# A minibinder against a bacterial SCP2 domain

The starting design was a 69-residue minibinder with two helices joined by a loop, and its position on the target, a bacterial SCP2 domain-containing protein, could not be assigned with confidence.

Target sequence: MRFLTAEWVDALDAALDAAHDVAEATRGIELVVQQEIHFAPEGDSAFHMSFQRGRVSARHGRHAEPDICFSQDYDTAVAIATGRLSAQTAFLQHRLRVQGDVVRLLEYQGALARVADVFAQLRENTEY

Starting design: SKKLSPAQKEEVKKRLLLGAPFLYQMMWSGRPSKKGGKKDKEFQKELKKEQKEAKKSQKEALKILKEAQ

Computed backbone of the complex, before any changes:
Amino acid sequence: MRFLTAEWVDALDAALDAAHDVAEATRGIELVVQQEIHFAPEGDSAFHMSFQRGRVSARHGRHAEPDICFSQDYDTAVAIATGRLSAQTAFLQHRLRVQGDVVRLLEYQGALARVADVFAQLRENTEY
Amino acid sequence: SKKLSPAQKEEVKKRLLLGAPFLYQMMWSGRPSKKGGKKDKEFQKELKKEQKEAKKSQKEALKILKEAQ
């Protein structure tokens, strides 16, 4: 499945739903994290992850009221995901934009780190 | 009190925002692959360095906010 397509987001949602350790780690948080992707092969797109006190979902499209939004070009997203560019470097070069409630995002960083295992699971079946 | 100068507000925002890219990176990259080879190991070493810098920046920003109260 190709990176950041609707199919990829659906696979992410299914993997999040199945991850018991993510559910346990995120019981204390409510957060909506949106990703805006520009210049993808099929045009501009977006998806968002919703954390609802242990329920974690991913949906294609924009959320009405995201708490935080990451914005980047598709090429930047691929470079970060494939280890050719760090997200910090992308941010400092203005290739990754961050808007919203950064303090709340950082307060939840320990719990959100559990999501990393789900993304690692998807990488084996992801085409970049 | 929330009496931060414009320069202090910008410094705090900058330091906290460095932490957000690190969390974003962890979400996208996941755990290091045992099959990643030389390039993956070098990338993970770079990420650890950036994590240390981001945590230091977060602590400094929280210190500024705490002192403003």

All structures and outcomes here were computed rather than measured, with each effect resting on a model's assessment of the predicted interface. Each mutant was made from the parent, the best design up to that point, and compared with it. Mutations are always in the binder, and target residues are identified as such.

## Helix 1 and the start of the loop

Predicted binding after mutating Pro21 to Lys and Met27 to Phe was worse than that of the parent. These helix 1 mutations exchanged a rigid ring for a long, charged chain and a flexible hydrophobic chain for an aromatic ring. Neither design had a reliable placement, so contacts could not explain the decline.

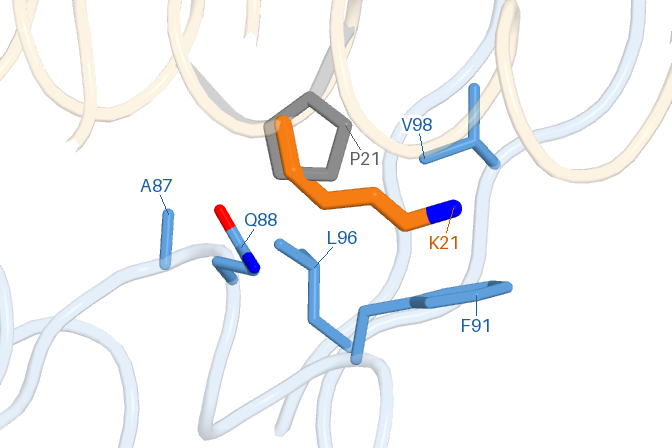
Pro21 to Lys near target Ala87, Gln88 and Phe91, with the old side chain in gray, the new one in orange and target residues in blue. Here and below, any dashes link polar atoms that lie close in one sampled model; the discussion ignores those that don't recur across predictions.

When Leu17 to Trp and Gln25 to Tyr were introduced, we saw looser predicted binding. Both added aromatic bulk to helix 1, but the binder's position remained uncertain, and neither could be singled out. The starting design stayed as parent.

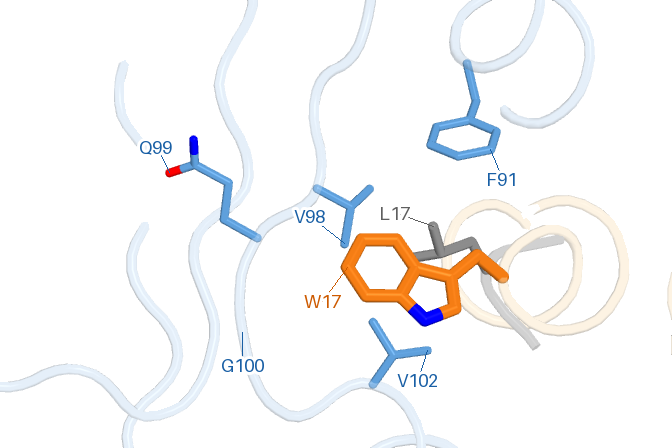
Leu17 to Trp near target Phe91, Val98 and Val102.

The mutant carrying Lys14 to His and Ser29 to Gly was predicted to be a far stronger binder than the parent. The complex now had a defined arrangement. His14, in helix 1, made no persistent target contact, while the backbone of Gly29, at the start of the loop, hydrogen-bonded to target Arg123. Glycine can adopt backbone angles that other residues find costly, which may have helped the chain turn out of the helix, although the mutations were not tested separately. Both were carried forward.

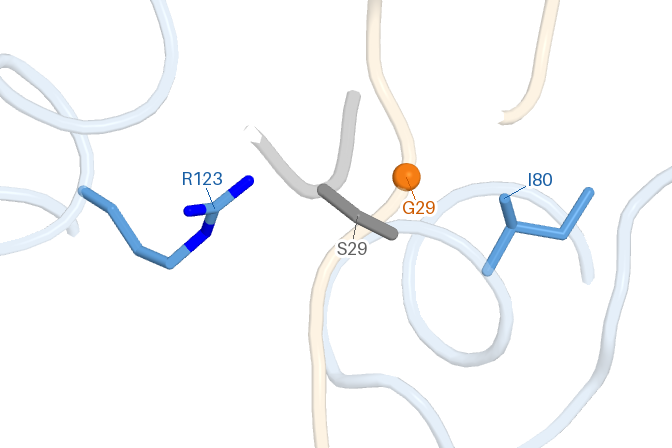
Ser29 to Gly with target Ile80 and Arg123.

## The loop and its flanking helices

Introducing Arg31 to Ser and Glu50 to Met lowered predicted binding. Loop position 31 only grazed target Thr82 and Gly83 with either side chain. In helix 2, Glu50 had hydrogen-bonded to target Ser86 and Thr89, whereas Met50 merely rested against target Ser86 and Gln88. Losing a carboxylate beside these hydroxyl groups was a plausible cause, though Ser31 may have contributed.

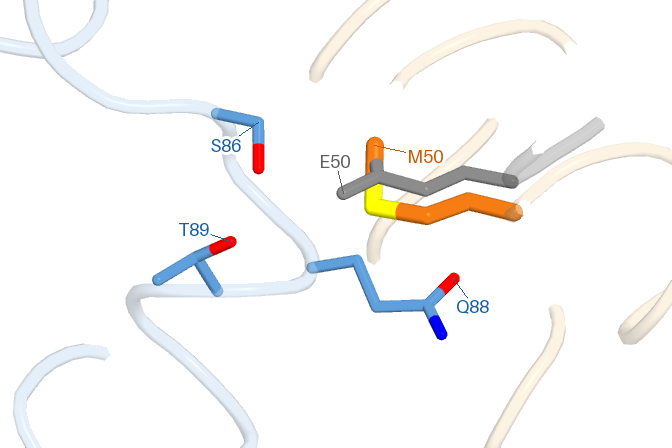
Glu50 to Met with target Ser86, Gln88 and Thr89.

Trp28 to Asp was predicted to be highly detrimental to binding. At the end of helix 1, the tryptophan had nestled against target Met49 and Phe119, and with aspartate the model could no longer place the binder reliably. A small, charged group is a poor substitute for an indole among nonpolar side chains, so this single mutation pointed to Trp28 as a hydrophobic anchor.

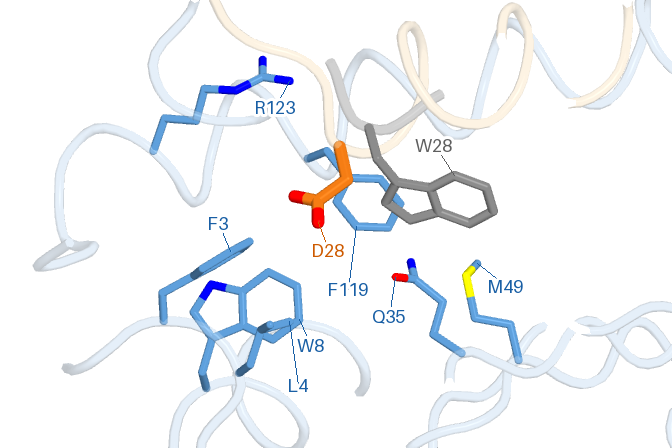
Trp28 to Asp with target Met49, Phe119 and Arg123.

Predicted binding after mutating Gly30 to Tyr and Leu62 to Phe was better than that of the parent. Gly30 had formed backbone hydrogen bonds with target Ile80 and Ala81. Tyr30 kept the bond to Ile80 and added packing against target Thr82 and Gly83, a surface that glycine had no side chain to cover. In helix 2, Phe62 brushed target Val103, where leucine had made no lasting contact. Binder Arg31 also gained a salt bridge to target Asp117. Both mutations entered the parent.

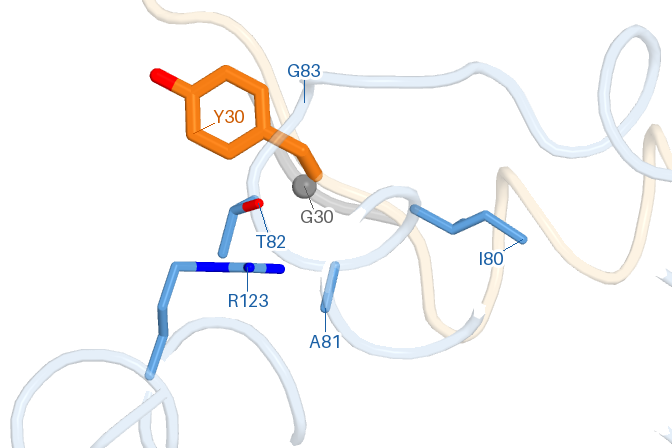
Gly30 to Tyr with target Ile80, Ala81, Thr82 and Gly83.

With Glu50 to Asp, predicted binding held steady. The shorter acid kept the hydrogen bond to target Ser86 and added hydrogen bonding to target Gln88, which it still lay against. Either carboxylate apparently suited this polar patch, and the extra bonding brought no clear gain. The parent kept Glu50.

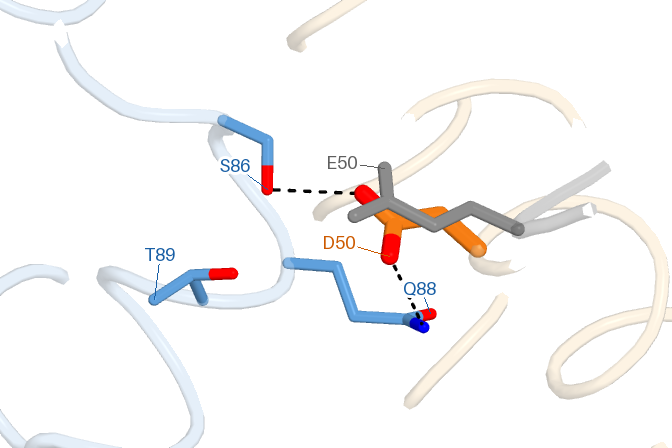
Glu50 to Asp with target Ser86, Gln88 and Thr89.

The mutant combining Ala20 to Gln, Gln25 to Phe and Glu50 to Gln was a far weaker predicted binder. In the parent, Ala20 sat against target Val98, Gln25 hydrogen-bonded to the backbone of target Ala87, and Glu50 bonded to target Ser86. The mutant had no dependable placement. Glutamine may have crowded the nonpolar site at position 20, phenylalanine could not supply the hydrogen bond at 25, and position 50 lost its charge, but these effects could not be separated.

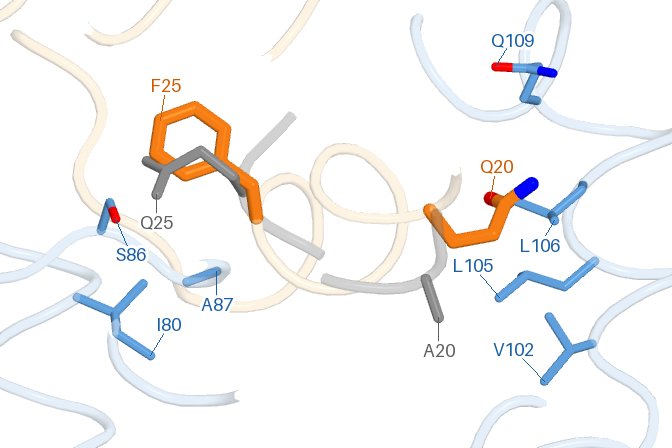
Ala20 to Gln and Gln25 to Phe, laid onto the parent's pose, with target Ser86, Ala87, Val102 and Leu105.

Introducing Tyr30 to Ile and Phe62 to Tyr sharply lowered predicted binding. Ile30 touched target Ala81 and Gly83 but lacked the backbone bond to target Ile80, and Tyr62 lost the faint contact with target Val103. Helix 1 also gave up contacts, including binder Ala20 with target Val98 and binder Tyr24 with target Ala87. Isoleucine branches close to the backbone and may have distorted the loop, though Tyr62 could have shared responsibility.

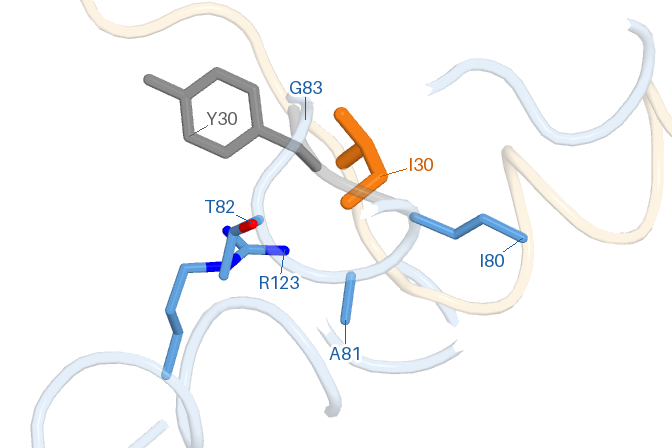
Tyr30 to Ile with target Ile80, Ala81 and Gly83.

## The edges of the interface

Arg31 to Ile together with Glu53 to Gln was predicted to be neutral for binding. Ile31 lost the arginine's salt bridge to target Asp117 and its contact with target Ala116, while position 53 in helix 2 skimmed target Gln88 both before and after. The salt bridge therefore seemed dispensable, as solvent-exposed ion pairs often are. Neither mutation was kept.

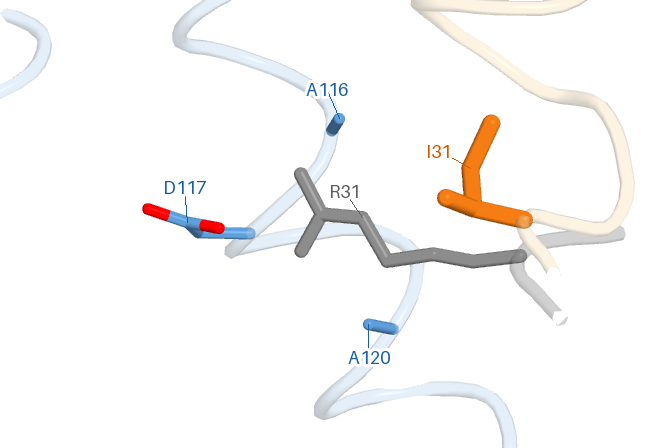
Arg31 to Ile with target Ala116 and Asp117.

Predicted binding after mutating Met27 to Lys and Gln58 to Met was on par with that of the parent. Met27 had lain against target Leu112 and Val115. Lys27 contacted target Leu112 and Ala113 and hydrogen-bonded to the backbone of target Gln109, so its long aliphatic stem may have stood in for methionine. In helix 2, Met58 stayed against target Leu106 but lost the glutamine's hydrogen bond to Gln109. The parent was unchanged.

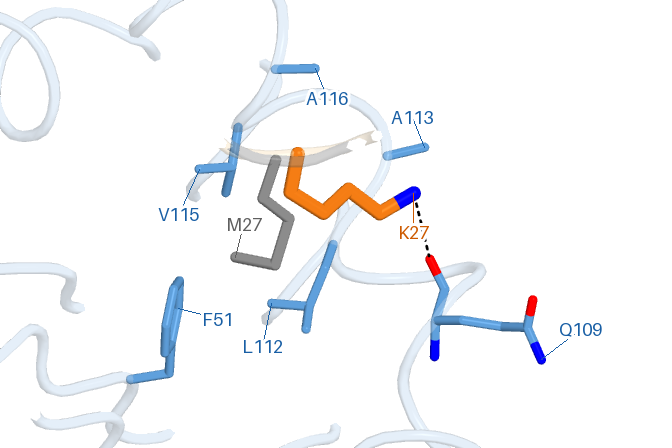
Met27 to Lys with target Gln109, Leu112, Ala113 and Val115.

When Leu18 to Val, Met27 to Arg and Arg31 to Tyr were introduced, we saw looser predicted binding. Leu18 had pressed against target Phe91, which the shorter valine hardly reached. Arg27 behaved much like Lys27, adding a bond to the backbone of target Leu112, and Tyr31 lost contact with the target, as Ile31 had. Since similar changes at 27 and 31 had been tolerated, the weaker packing at 18 was the likeliest cause, though it was not isolated.

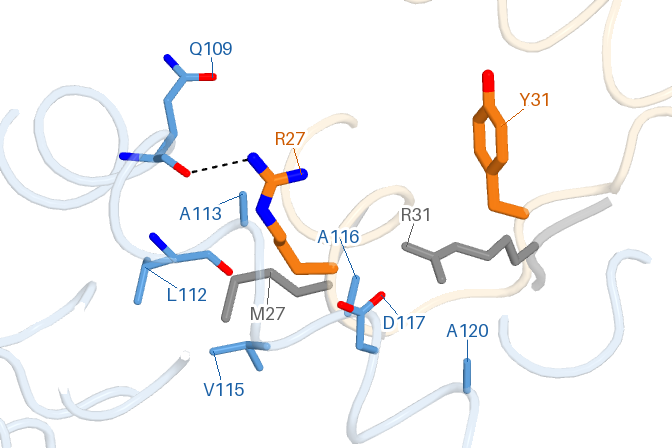
Met27 to Arg and Arg31 to Tyr with target Gln109, Leu112, Ala116 and Asp117.

The Glu53 to Asp mutant was predicted to be about as effective a binder as the parent. Glutamate had only skimmed target Gln88, and aspartate made no consistent contact. Position 53 thus appeared peripheral, and the mutation was not kept.

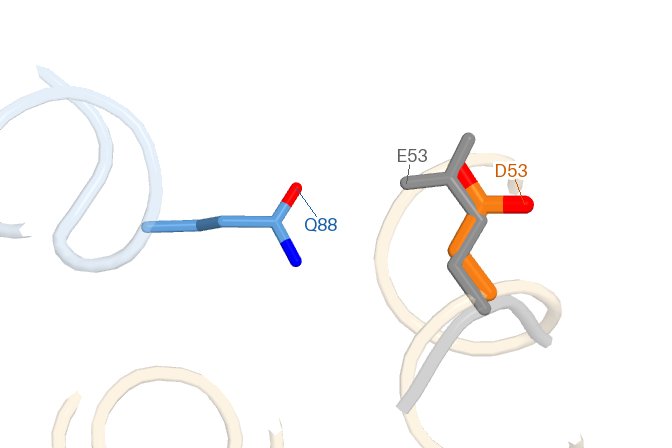
Glu53 to Asp with target Gln88.

## The aromatic contacts

Introducing Tyr24 to Leu, Glu46 to Ala and Glu50 to Asp lowered predicted binding. Tyr24, in helix 1, had lain among target Phe70, Ile80, Ala87 and Leu96 while hydrogen-bonding to target Gln35 and Gln72. Leucine kept much of the nonpolar contact but lost Ile80 and both glutamines. In helix 2, Ala46 lost a hydrogen bond to target Ser86, while Asp50, already tolerated alone, kept its own. The site seemed to suit tyrosine's combination of ring and hydroxyl, although Ala46 may also have mattered.

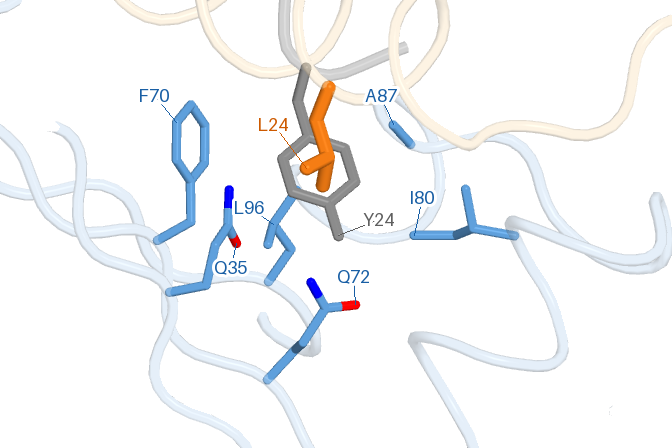
Tyr24 to Leu with target Gln35, Phe70, Gln72, Ile80, Ala87 and Leu96.

Phe62 to His was likely neutral for predicted binding. The marginal contact with target Val103 disappeared at no clear cost, suggesting that position 62 contributed little in this parent. Phe62 was retained.

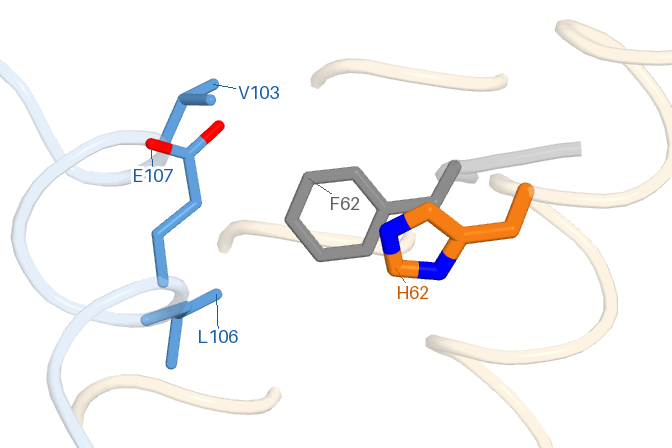
Phe62 to His with target Val103, Leu106 and Glu107.

Predicted binding after mutating Tyr30 to Ala was worse than that of the parent. Alanine preserved the backbone bond to target Ile80 and the contact with target Thr82, but no longer covered target Gly83. This single mutation indicated that the tyrosine side chain itself mattered, and suggested that it had driven the earlier gain made alongside Phe62.

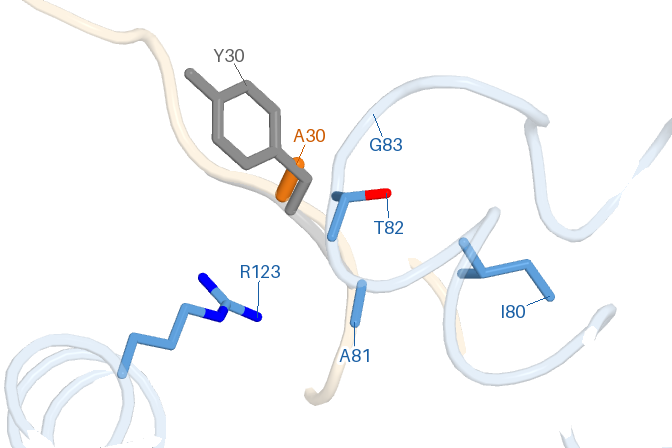
Tyr30 to Ala with target Ile80, Thr82 and Gly83.

## Helix 1 along the target helix around Leu106

With Gly19 to Leu, we saw tighter predicted binding. Glycine had scarcely reached target Leu106, whereas leucine settled against it. Binder Met26 and Trp28 gained contacts with target Leu112 and Phe70, respectively, while binder Gln58 lost its hold on target Leu106 and Gln109. Added nonpolar contact and leucine's greater helix propensity could both have helped. Leu19 was carried forward.

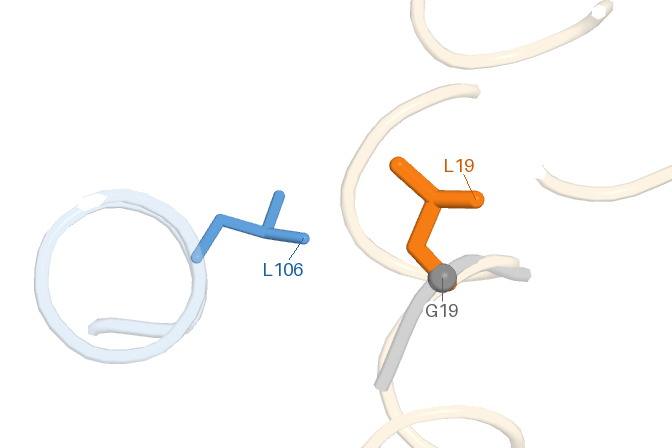
Gly19 to Leu with target Leu106.

The mutant carrying Leu16 to Ala, Leu23 to Tyr and Glu46 to Asp was a stronger predicted binder than the parent. Leu16 had touched target Leu106, but the smaller Ala16 also met target Val102 and Val103, and binder Val12 now reached Val103, as if the helices had drawn closer. Tyr23 kept the leucine's contacts with target Leu105, Leu106 and Gln109. Asp46 lost the hydrogen bond to target Ser86, and binder Leu19 lost its contact with Leu106. No single mutation could be credited, and all three entered the parent.

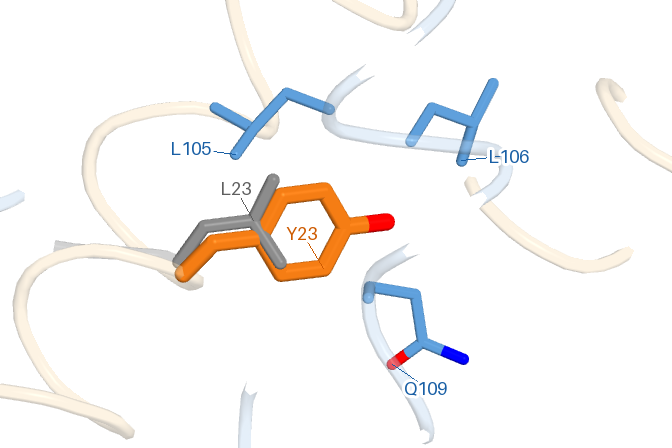
Leu23 to Tyr with target Leu105, Leu106 and Gln109.

Introducing Ala16 to Met and Gly29 to Thr greatly lowered predicted binding. Ala16 had fitted against target Val102, Val103 and Leu106, and Gly29 had bonded to target Arg123, but the mutant could not be positioned with confidence. Threonine may have disfavored a turn that glycine allowed, consistent with the poorly defined complexes containing Ser29. Methionine may also have crowded position 16, although leucine had been accommodated there earlier.

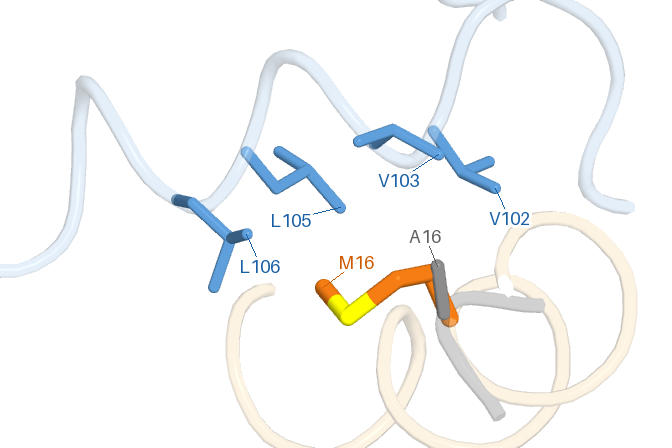
Ala16 to Met with target Val102, Val103, Leu105 and Leu106.

## The complex and the target's preferences

The best design overall carried His14, Ala16, Leu19, Tyr23, Gly29, Tyr30, Asp46 and Phe62. It had a confidently modelled interface and far better predicted binding than the start.

Final design: SKKLSPAQKEEVKHRALLLAPFYYQMMWGYRPSKKGGKKDKEFQKDLKKEQKEAKKSQKEAFKILKEAQ

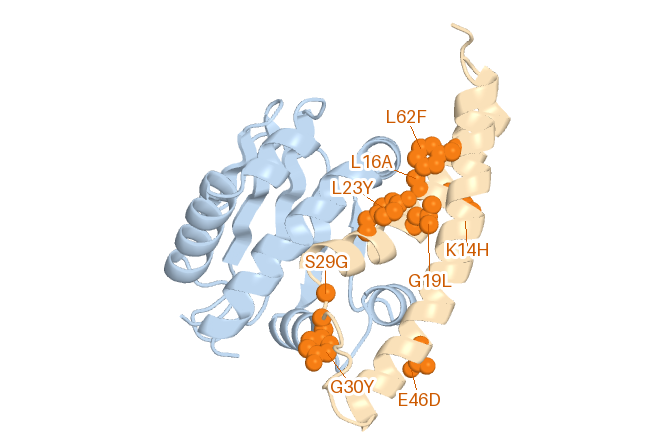
The whole final complex, with the target in pale blue, the binder in pale orange and side chains that differ from the start as orange spheres.

The predictions favored an interface carried by helix 1 and the start of the loop. Trp28 supplied a large hydrophobic anchor against target Val33, Met49, Phe70 and Phe119, and Tyr24 combined nonpolar packing with hydrogen bonds to target Gln35 and Gln72. Gly29 and Tyr30 made backbone bonds to target Arg123 and Ile80, respectively, with the tyrosine covering target Ala81 to Gly83. Leucine was preferred to glycine at 19. Evidence from combined mutations also favored leucine at 18 against target Phe91, alanine at 16 and 20, tyrosine at 23, glutamine at 25 and an acid at 50 beside target Ser86. Positions 27, 31, 53, 58 and 62 tolerated some substitution.

The predictions argued most clearly against a small, charged residue at 28 and against trimming the ring at 30. With less certainty about the individual causes, they also disfavored β-branched residues at 29 or 30, a bulky polar residue at 20, and removing the hydrogen-bonding side chains at 24, 25 or 50.